Side-chain swaps in a minibinder against an Arenicella PqqD family protein

The target is a PqqD family protein from Arenicella.

Target sequence: MDTSKRYQQAPDCLLEDMDGDLLLYNPATATTLQLNGPSAIIWQLLNEQHSVAEIIAALQEAYPDQAAQIETDVLQAVSDFVAQSVIEVVPPEAVTSG

Starting binder sequence: SRYRRHRRYFKRVYRELKDAGLEDELEEFLTALGQFLAYRRRAREEGEEEEYSEELEELYEELMELMEELEEIIEEAEEQQ

A model of the two together, with the target as the first chain:
Amino acid sequence: MDTSKRYQQAPDCLLEDMDGDLLLYNPATATTLQLNGPSAIIWQLLNEQHSVAEIIAALQEAYPDQAAQIETDVLQAVSDFVAQSVIEVVPPEAVTSG
Amino acid sequence: SRYRRHRRYFKRVYRELKDAGLEDELEEFLTALGQFLAYRRRAREEGEEEEYSEELEELYEELMELMEELEEIIEEAEEQQ
Repeated sequence: MDTSKRYQQAPDCLLEDMDGDLLLYNPATATTLQLNGPSAIIWQLLNEQHSVAEIIAALQEAYPDQAAQIETDVLQAVSDFVAQSVIEVVPPEAVTSG
Repeated sequence: SRYRRHRRYFKRVYRELKDAGLEDELEEFLTALGQFLAYRRRAREEGEEEEYSEELEELYEELMELMEELEEIIEEAEEQQ
């Protein structure tokens, strides 16, 4: 995976708390996912401001005892979110208009 | 709103389906709930509540009917224990 890429949440996704888990729903694809706490944090951070590498580094700085696990978890989560169409790669034009 | 007053009920049904291992039923419930919530959000953002209200009522009623059916399925699954 190219961790220098930036991602943004797919448009119009909805996130709803369900008894400590989170429902993630994309109305464009009718995709539903259940996210645990760590996955929900990662998804919320994929908001076009930071690359995957920057997200990994920030989380490792905040939680150094889990640094290797964080890298693995973020890479897996990004891969899963792309496969489920709940995040999109940020095109270069959108980044420059920001 | 009606959803706000029933949120605990939705959370309870979610938990019961998950604990019972009823994965297909859980997916059906979460999809119906997501559709309702997404439509309600759109209605609020566009400020055309009257135009959307009939569709929201239909979705909400379908969601409530589904929840009643799921409660019966949960009870049957628990009795097999």

All structures and binding outcomes here were predicted by computer, not measured.

1. The first round changed leucine 30 to serine and alanine 38 to asparagine, both in the binder's second helix. Predicted affinity increased, and this design became the current lead. Leu30 had rested against the target's Leu23 and Gln34; serine kept the Leu23 contact, reached target Thr32 and hydrogen-bonded to Gln34. Asn38 added target Leu14 to alanine's contacts with Tyr25 and Pro27. Either swap could have supplied the benefit.

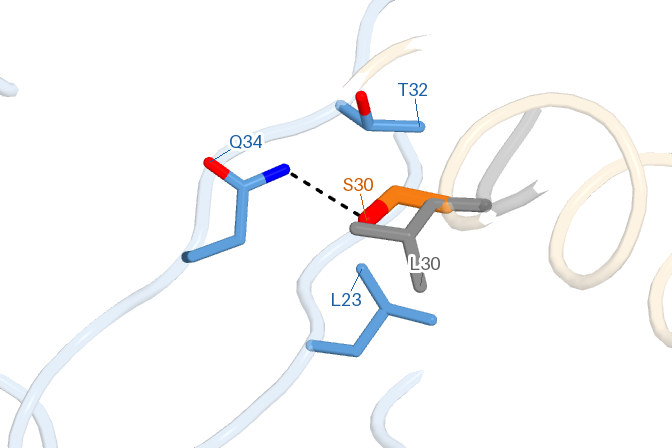
Leucine 30 to serine, with the old side chain gray, the new one orange, and target Leu23, Thr32 and Gln34 blue. The close-ups each come from a single predicted structure, whose polar contacts are dashed; some don't hold up in repeat predictions, and the text doesn't count them.

2. Phenylalanine 10 to glutamine in the first helix was paired with leucine 26 to alanine in the second. Predicted affinity decreased sharply. Phe10 had only grazed target Met18, while Leu26 had leaned on target Gln34. The variant could not be placed reliably on the target, so there were no new contacts to interpret, and neither swap could be singled out.

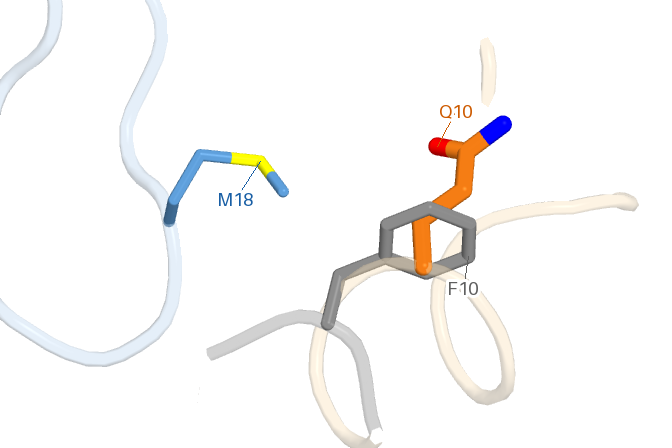
Phenylalanine 10 to glutamine, shown with target Met18.

3. Swapping glycine 34 to methionine, in the second helix, increased predicted affinity and was carried forward. Glycine, lacking a side chain, had scarcely reached the target's Leu14 and Tyr25. Methionine spread across Leu14, Leu15, Glu16, Leu23 and Tyr25 on the target's strands. Its long, flexible side chain probably filled a vacant space over this largely nonpolar patch.

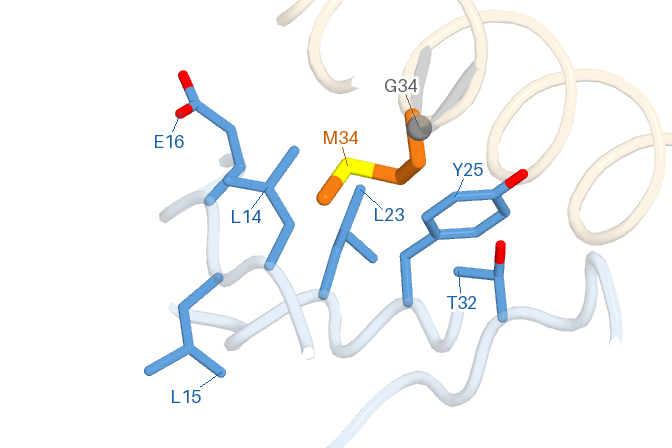
Glycine 34 to methionine, among target Leu14, Leu15, Glu16, Leu23, Tyr25 and Thr32.

4. The next round combined glutamine 35 to methionine with arginine 41 to alanine, both in the second helix. Predicted affinity decreased, and the pair was dropped. Arg41 had hydrogen-bonded to the backbone of target Asp12 and Cys13 and touched Leu14, whereas alanine made no lasting contact. Met35 only brushed target Tyr25, against which glutamine had packed. Both losses may have contributed.

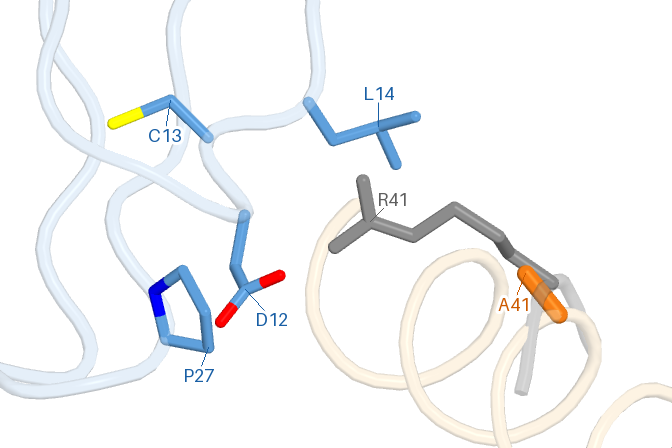
Arginine 41 to alanine, with target Asp12, Cys13, Leu14 and Pro27.

5. Phenylalanine 10 to lysine, tried alone, brought a large decrease in predicted affinity. No dependable bound arrangement emerged, and the ring's marginal contact with target Met18 did not explain so great a loss. Together with round 2, this suggested that Phe10 may support the binder's own helical packing, a job that polar side chains do poorly.

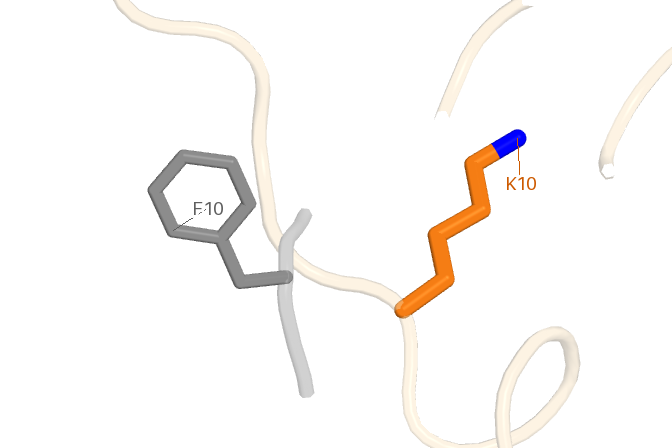
Phenylalanine 10 to lysine, laid onto the earlier design's pose, with no target residue near enough to draw.

6. Methionine 34 to isoleucine and glutamine 35 to histidine were made together. The result was a steep decrease in predicted affinity. Both original residues had touched target Tyr25, and the variant's position on the target became uncertain. Isoleucine is shorter than methionine and branches near the backbone, so it may have fitted the patch poorly, but the histidine could also have been responsible.

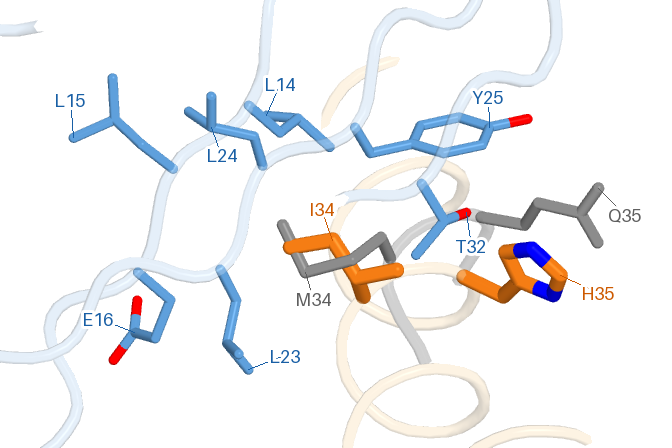
Methionine 34 to isoleucine and glutamine 35 to histidine, with target residues including Leu14, Glu16, Leu23 and Tyr25.

7. In the first helix, changing tyrosine 14 to threonine greatly decreased predicted affinity. The tyrosine had lain against target Met18, Asp21 and Leu23 while hydrogen-bonding to Asp21. With threonine, no convincing complex was found. Threonine also carries a hydroxyl, but it probably lacked the reach and broad surface of the aromatic ring.

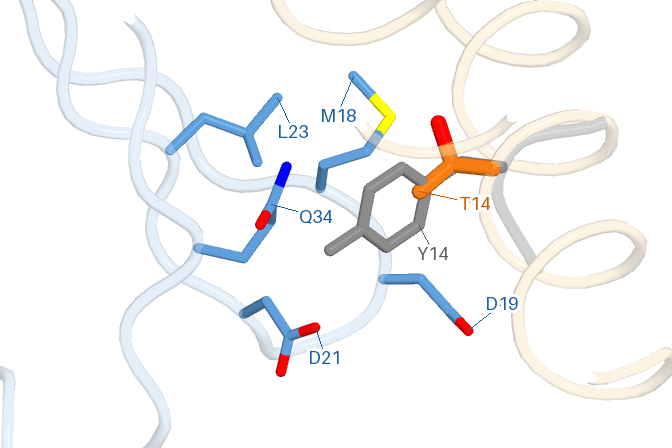
Tyrosine 14 to threonine, laid onto the earlier design's pose beside target Met18, Asp19, Asp21, Leu23 and Gln34.

8. Glutamate 27 to glutamine, in the second helix, increased predicted affinity and joined the current lead. Glutamate had made only glancing contact with target Gln34. Glutamine hydrogen-bonded both to that residue and to the backbone of target Thr32, and binder Arg7 gained a bond to the backbone of target Asp17. An amide can donate hydrogen bonds where a charged carboxylate cannot, which likely suited this site.

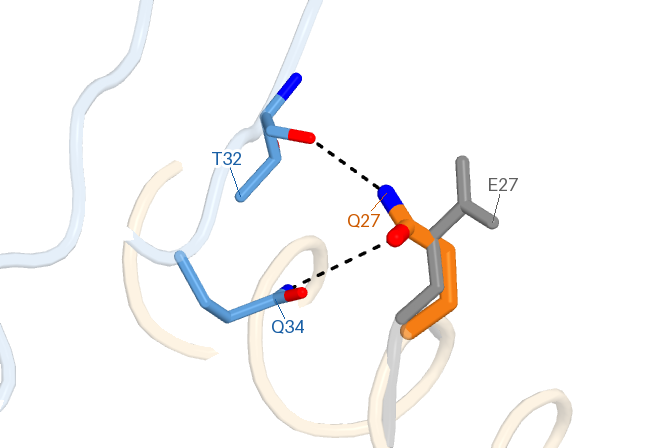
Glutamate 27 to glutamine, next to target Thr32 and Gln34.

9. Changing serine 30 to leucine restored the starting residue, and predicted affinity decreased markedly. Leucine touched target Leu23 and Gln34 but could not keep serine's hydrogen bond to Gln34. Binder Gln27 also lost its bond to that residue, and binder Lys11 lost its salt bridge with target Asp17. This isolated the value of Ser30 in the current lead, where it seemed to sustain a small polar network.

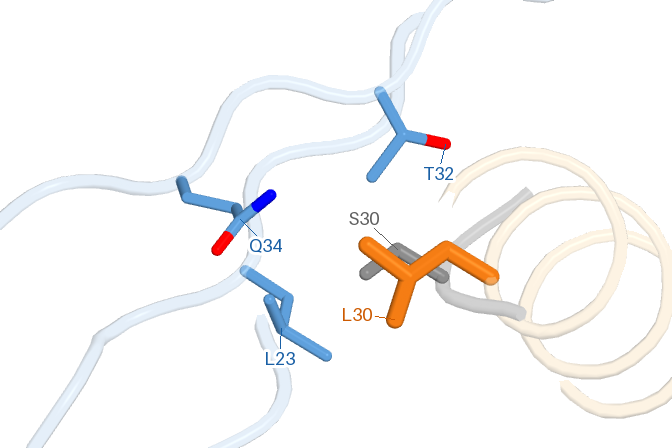
Serine 30 to leucine, with target Leu23, Thr32 and Gln34.

10. Threonine 31 to histidine in the second helix came with tyrosine 60 to phenylalanine in the third. Predicted affinity increased, and both were kept. Histidine preserved the hydrogen bond to target Thr32 and added packing against Ala30 and Thr32. Elsewhere, binder Lys18 gained a salt bridge and a backbone hydrogen bond with target Asp19, and binder Phe29 met target Met18. Position 60 had no persistent target contact before or after, making His31 the likelier contributor, though it was not tested alone.

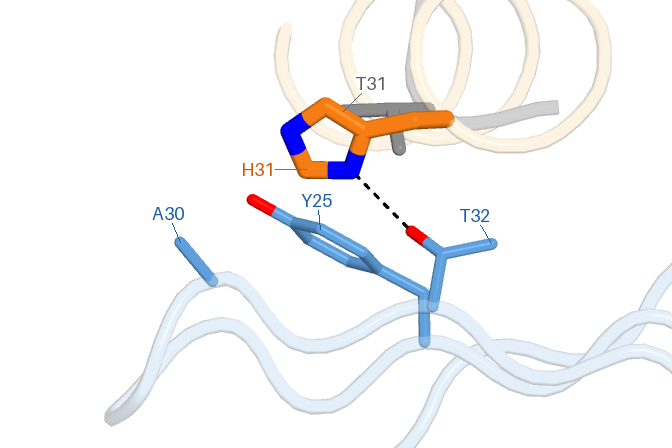
Threonine 31 to histidine, near target Tyr25, Ala30 and Thr32.

11. With tyrosine 14 to lysine and arginine 41 to asparagine, predicted affinity decreased steeply. Lys14 formed a salt bridge with target Asp21 but gave up the ring's contacts with Asp19, Leu23 and Gln34. Asn41 lost the bond to the backbone of target Asp12, and binder Lys18 let go of target Asp19. The new charge pair apparently could not offset the combined losses.

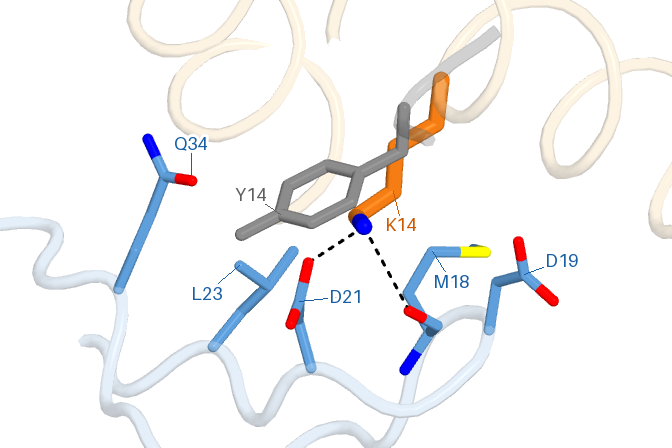
Tyrosine 14 to lysine, among target Met18, Asp19, Asp21, Leu23 and Gln34.

12. Methionine 34 to glutamate produced a large decrease in predicted affinity. Methionine's broad contact with the target's strands gave way to a complex that could not be modelled with confidence. A negative charge was probably costly to bury against the target's leucines, particularly beside its acidic Glu16.

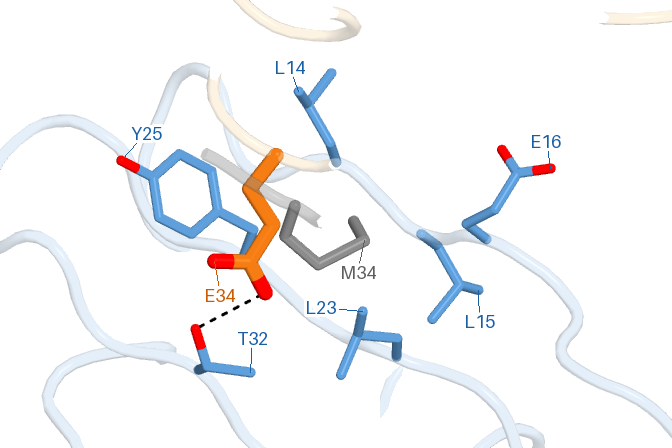
Methionine 34 to glutamate, with target Leu14, Leu15, Glu16, Leu23, Tyr25 and Thr32.

13. Returning methionine 34 to glycine decreased predicted affinity, though less than glutamate had. Glycine merely skimmed target Leu23 and Tyr25. Binder Leu33 picked up contacts with target Met18 and Leu23, but binder Tyr14 lost Leu23 and binder Lys18 lost its bonds to target Asp19. Leaving this patch empty seemed less damaging than putting a negative charge there.

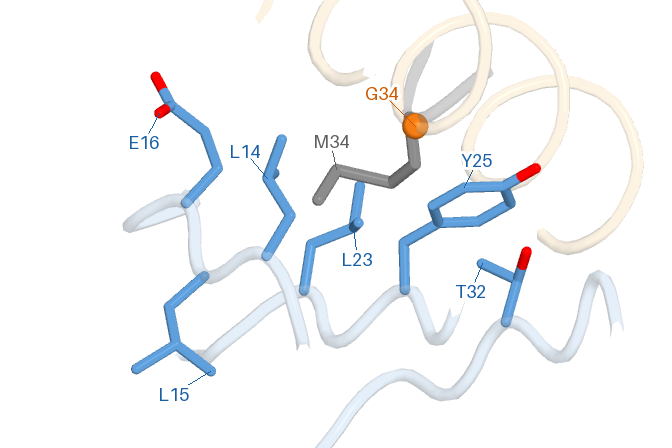
Methionine 34 to glycine, beside target Leu14, Leu15, Glu16, Leu23, Tyr25 and Thr32.

14. This round changed leucine 26 to phenylalanine and leucine 37 to phenylalanine, both in the second helix. A decrease in predicted affinity followed. Phe26 pressed more fully against target Gln34, and Phe37 reached target Met18 as well as Glu16. However, binder Tyr3 lost its hydrogen bond and packing with Glu16, and binder Lys18 lost its bond to the backbone of target Asp19. The added bulk may have displaced more useful contacts than it made.

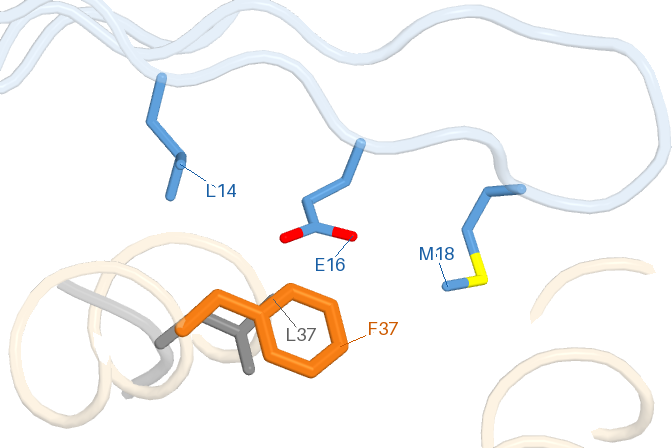
Leucine 37 to phenylalanine, with target Leu14, Glu16 and Met18.

15. Phenylalanine 29 to leucine, in the second helix, left predicted affinity about the same, and the current lead stood. The ring had rested on target Met18, while leucine made no consistent contact with the target. That interaction seemed dispensable, perhaps because binder Lys11 and Tyr14 also covered Met18.

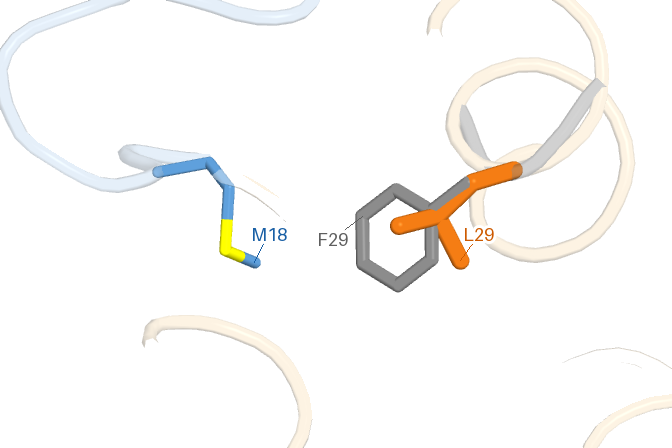
Phenylalanine 29 to leucine, shown with target Met18.

16. After a swap of arginine 7 to lysine in the first helix, predicted affinity was essentially unchanged, so arginine stayed. In the current lead, Arg7 hardly reached target Glu16, whereas lysine formed a salt bridge with it. Such pairs often gain little, since both charges must give up favorable interactions with water, and that may have applied here.

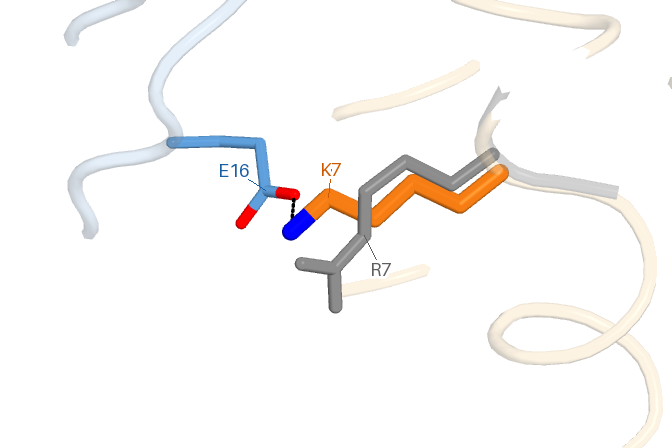
Arginine 7 to lysine, next to target Glu16.

17. Serine 30 to glutamine decreased predicted affinity and was not kept. Glutamine still touched target Leu23 and hydrogen-bonded to target Gln34, but binder Gln27 lost its bonds to target Thr32 and Gln34. As with leucine in round 9, a larger side chain appeared to disturb its neighbor. Retaining its own hydrogen bond may explain why glutamine cost less.

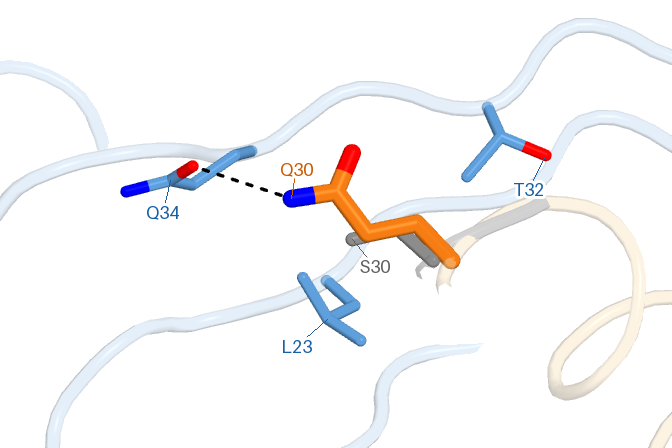
Serine 30 to glutamine, with target Leu23, Thr32 and Gln34.

The best design overall came from round 10, with a confidently modelled interface and a large increase in predicted affinity over the start. It carried leucine 30 to serine, alanine 38 to asparagine, glycine 34 to methionine, glutamate 27 to glutamine, threonine 31 to histidine and tyrosine 60 to phenylalanine.

Final binder sequence: SRYRRHRRYFKRVYRELKDAGLEDELQEFSHALMQFLNYRRRAREEGEEEEYSEELEELFEELMELMEELEEIIEEAEEQQ

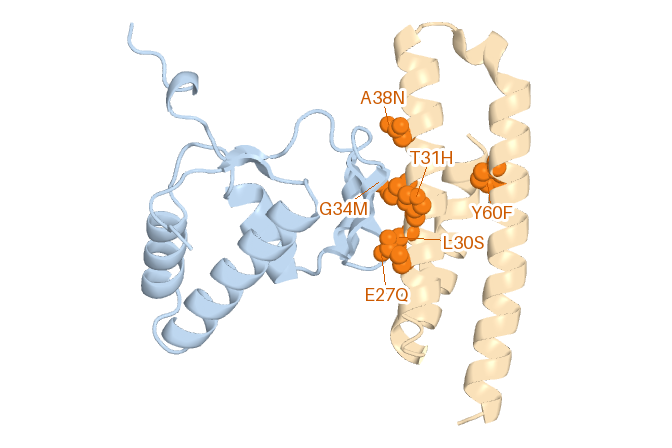
The final complex, with the target pale blue, the binder pale orange and side chains that differ from the start as orange spheres.

For this target, the predictions favor a long, flexible, nonpolar methionine at binder position 34, covering the target's Leu14, Leu23 and Tyr25, and a tyrosine at binder position 14, spanning the target's Met18, Asp21 and Leu23. Near target Thr32 and Gln34, they favor a neutral amide at position 27 and a small hydrogen-bonding serine at 30. Binder His31 and Arg41 also look useful, although their evidence comes from paired swaps. The binder's basic Lys11, Arg15 and Lys18 complement the target's Asp17, Asp19 and Asp21 in the model, but were never varied.

The predictions weigh against glycine or a negative charge at binder position 34, larger side chains at 30, removing the ring at 14, polar replacements for Phe10, and phenylalanines at 26 and 37 together. They also favor judging each swap by its effect on the whole interface, since a new contact can come at the expense of existing ones.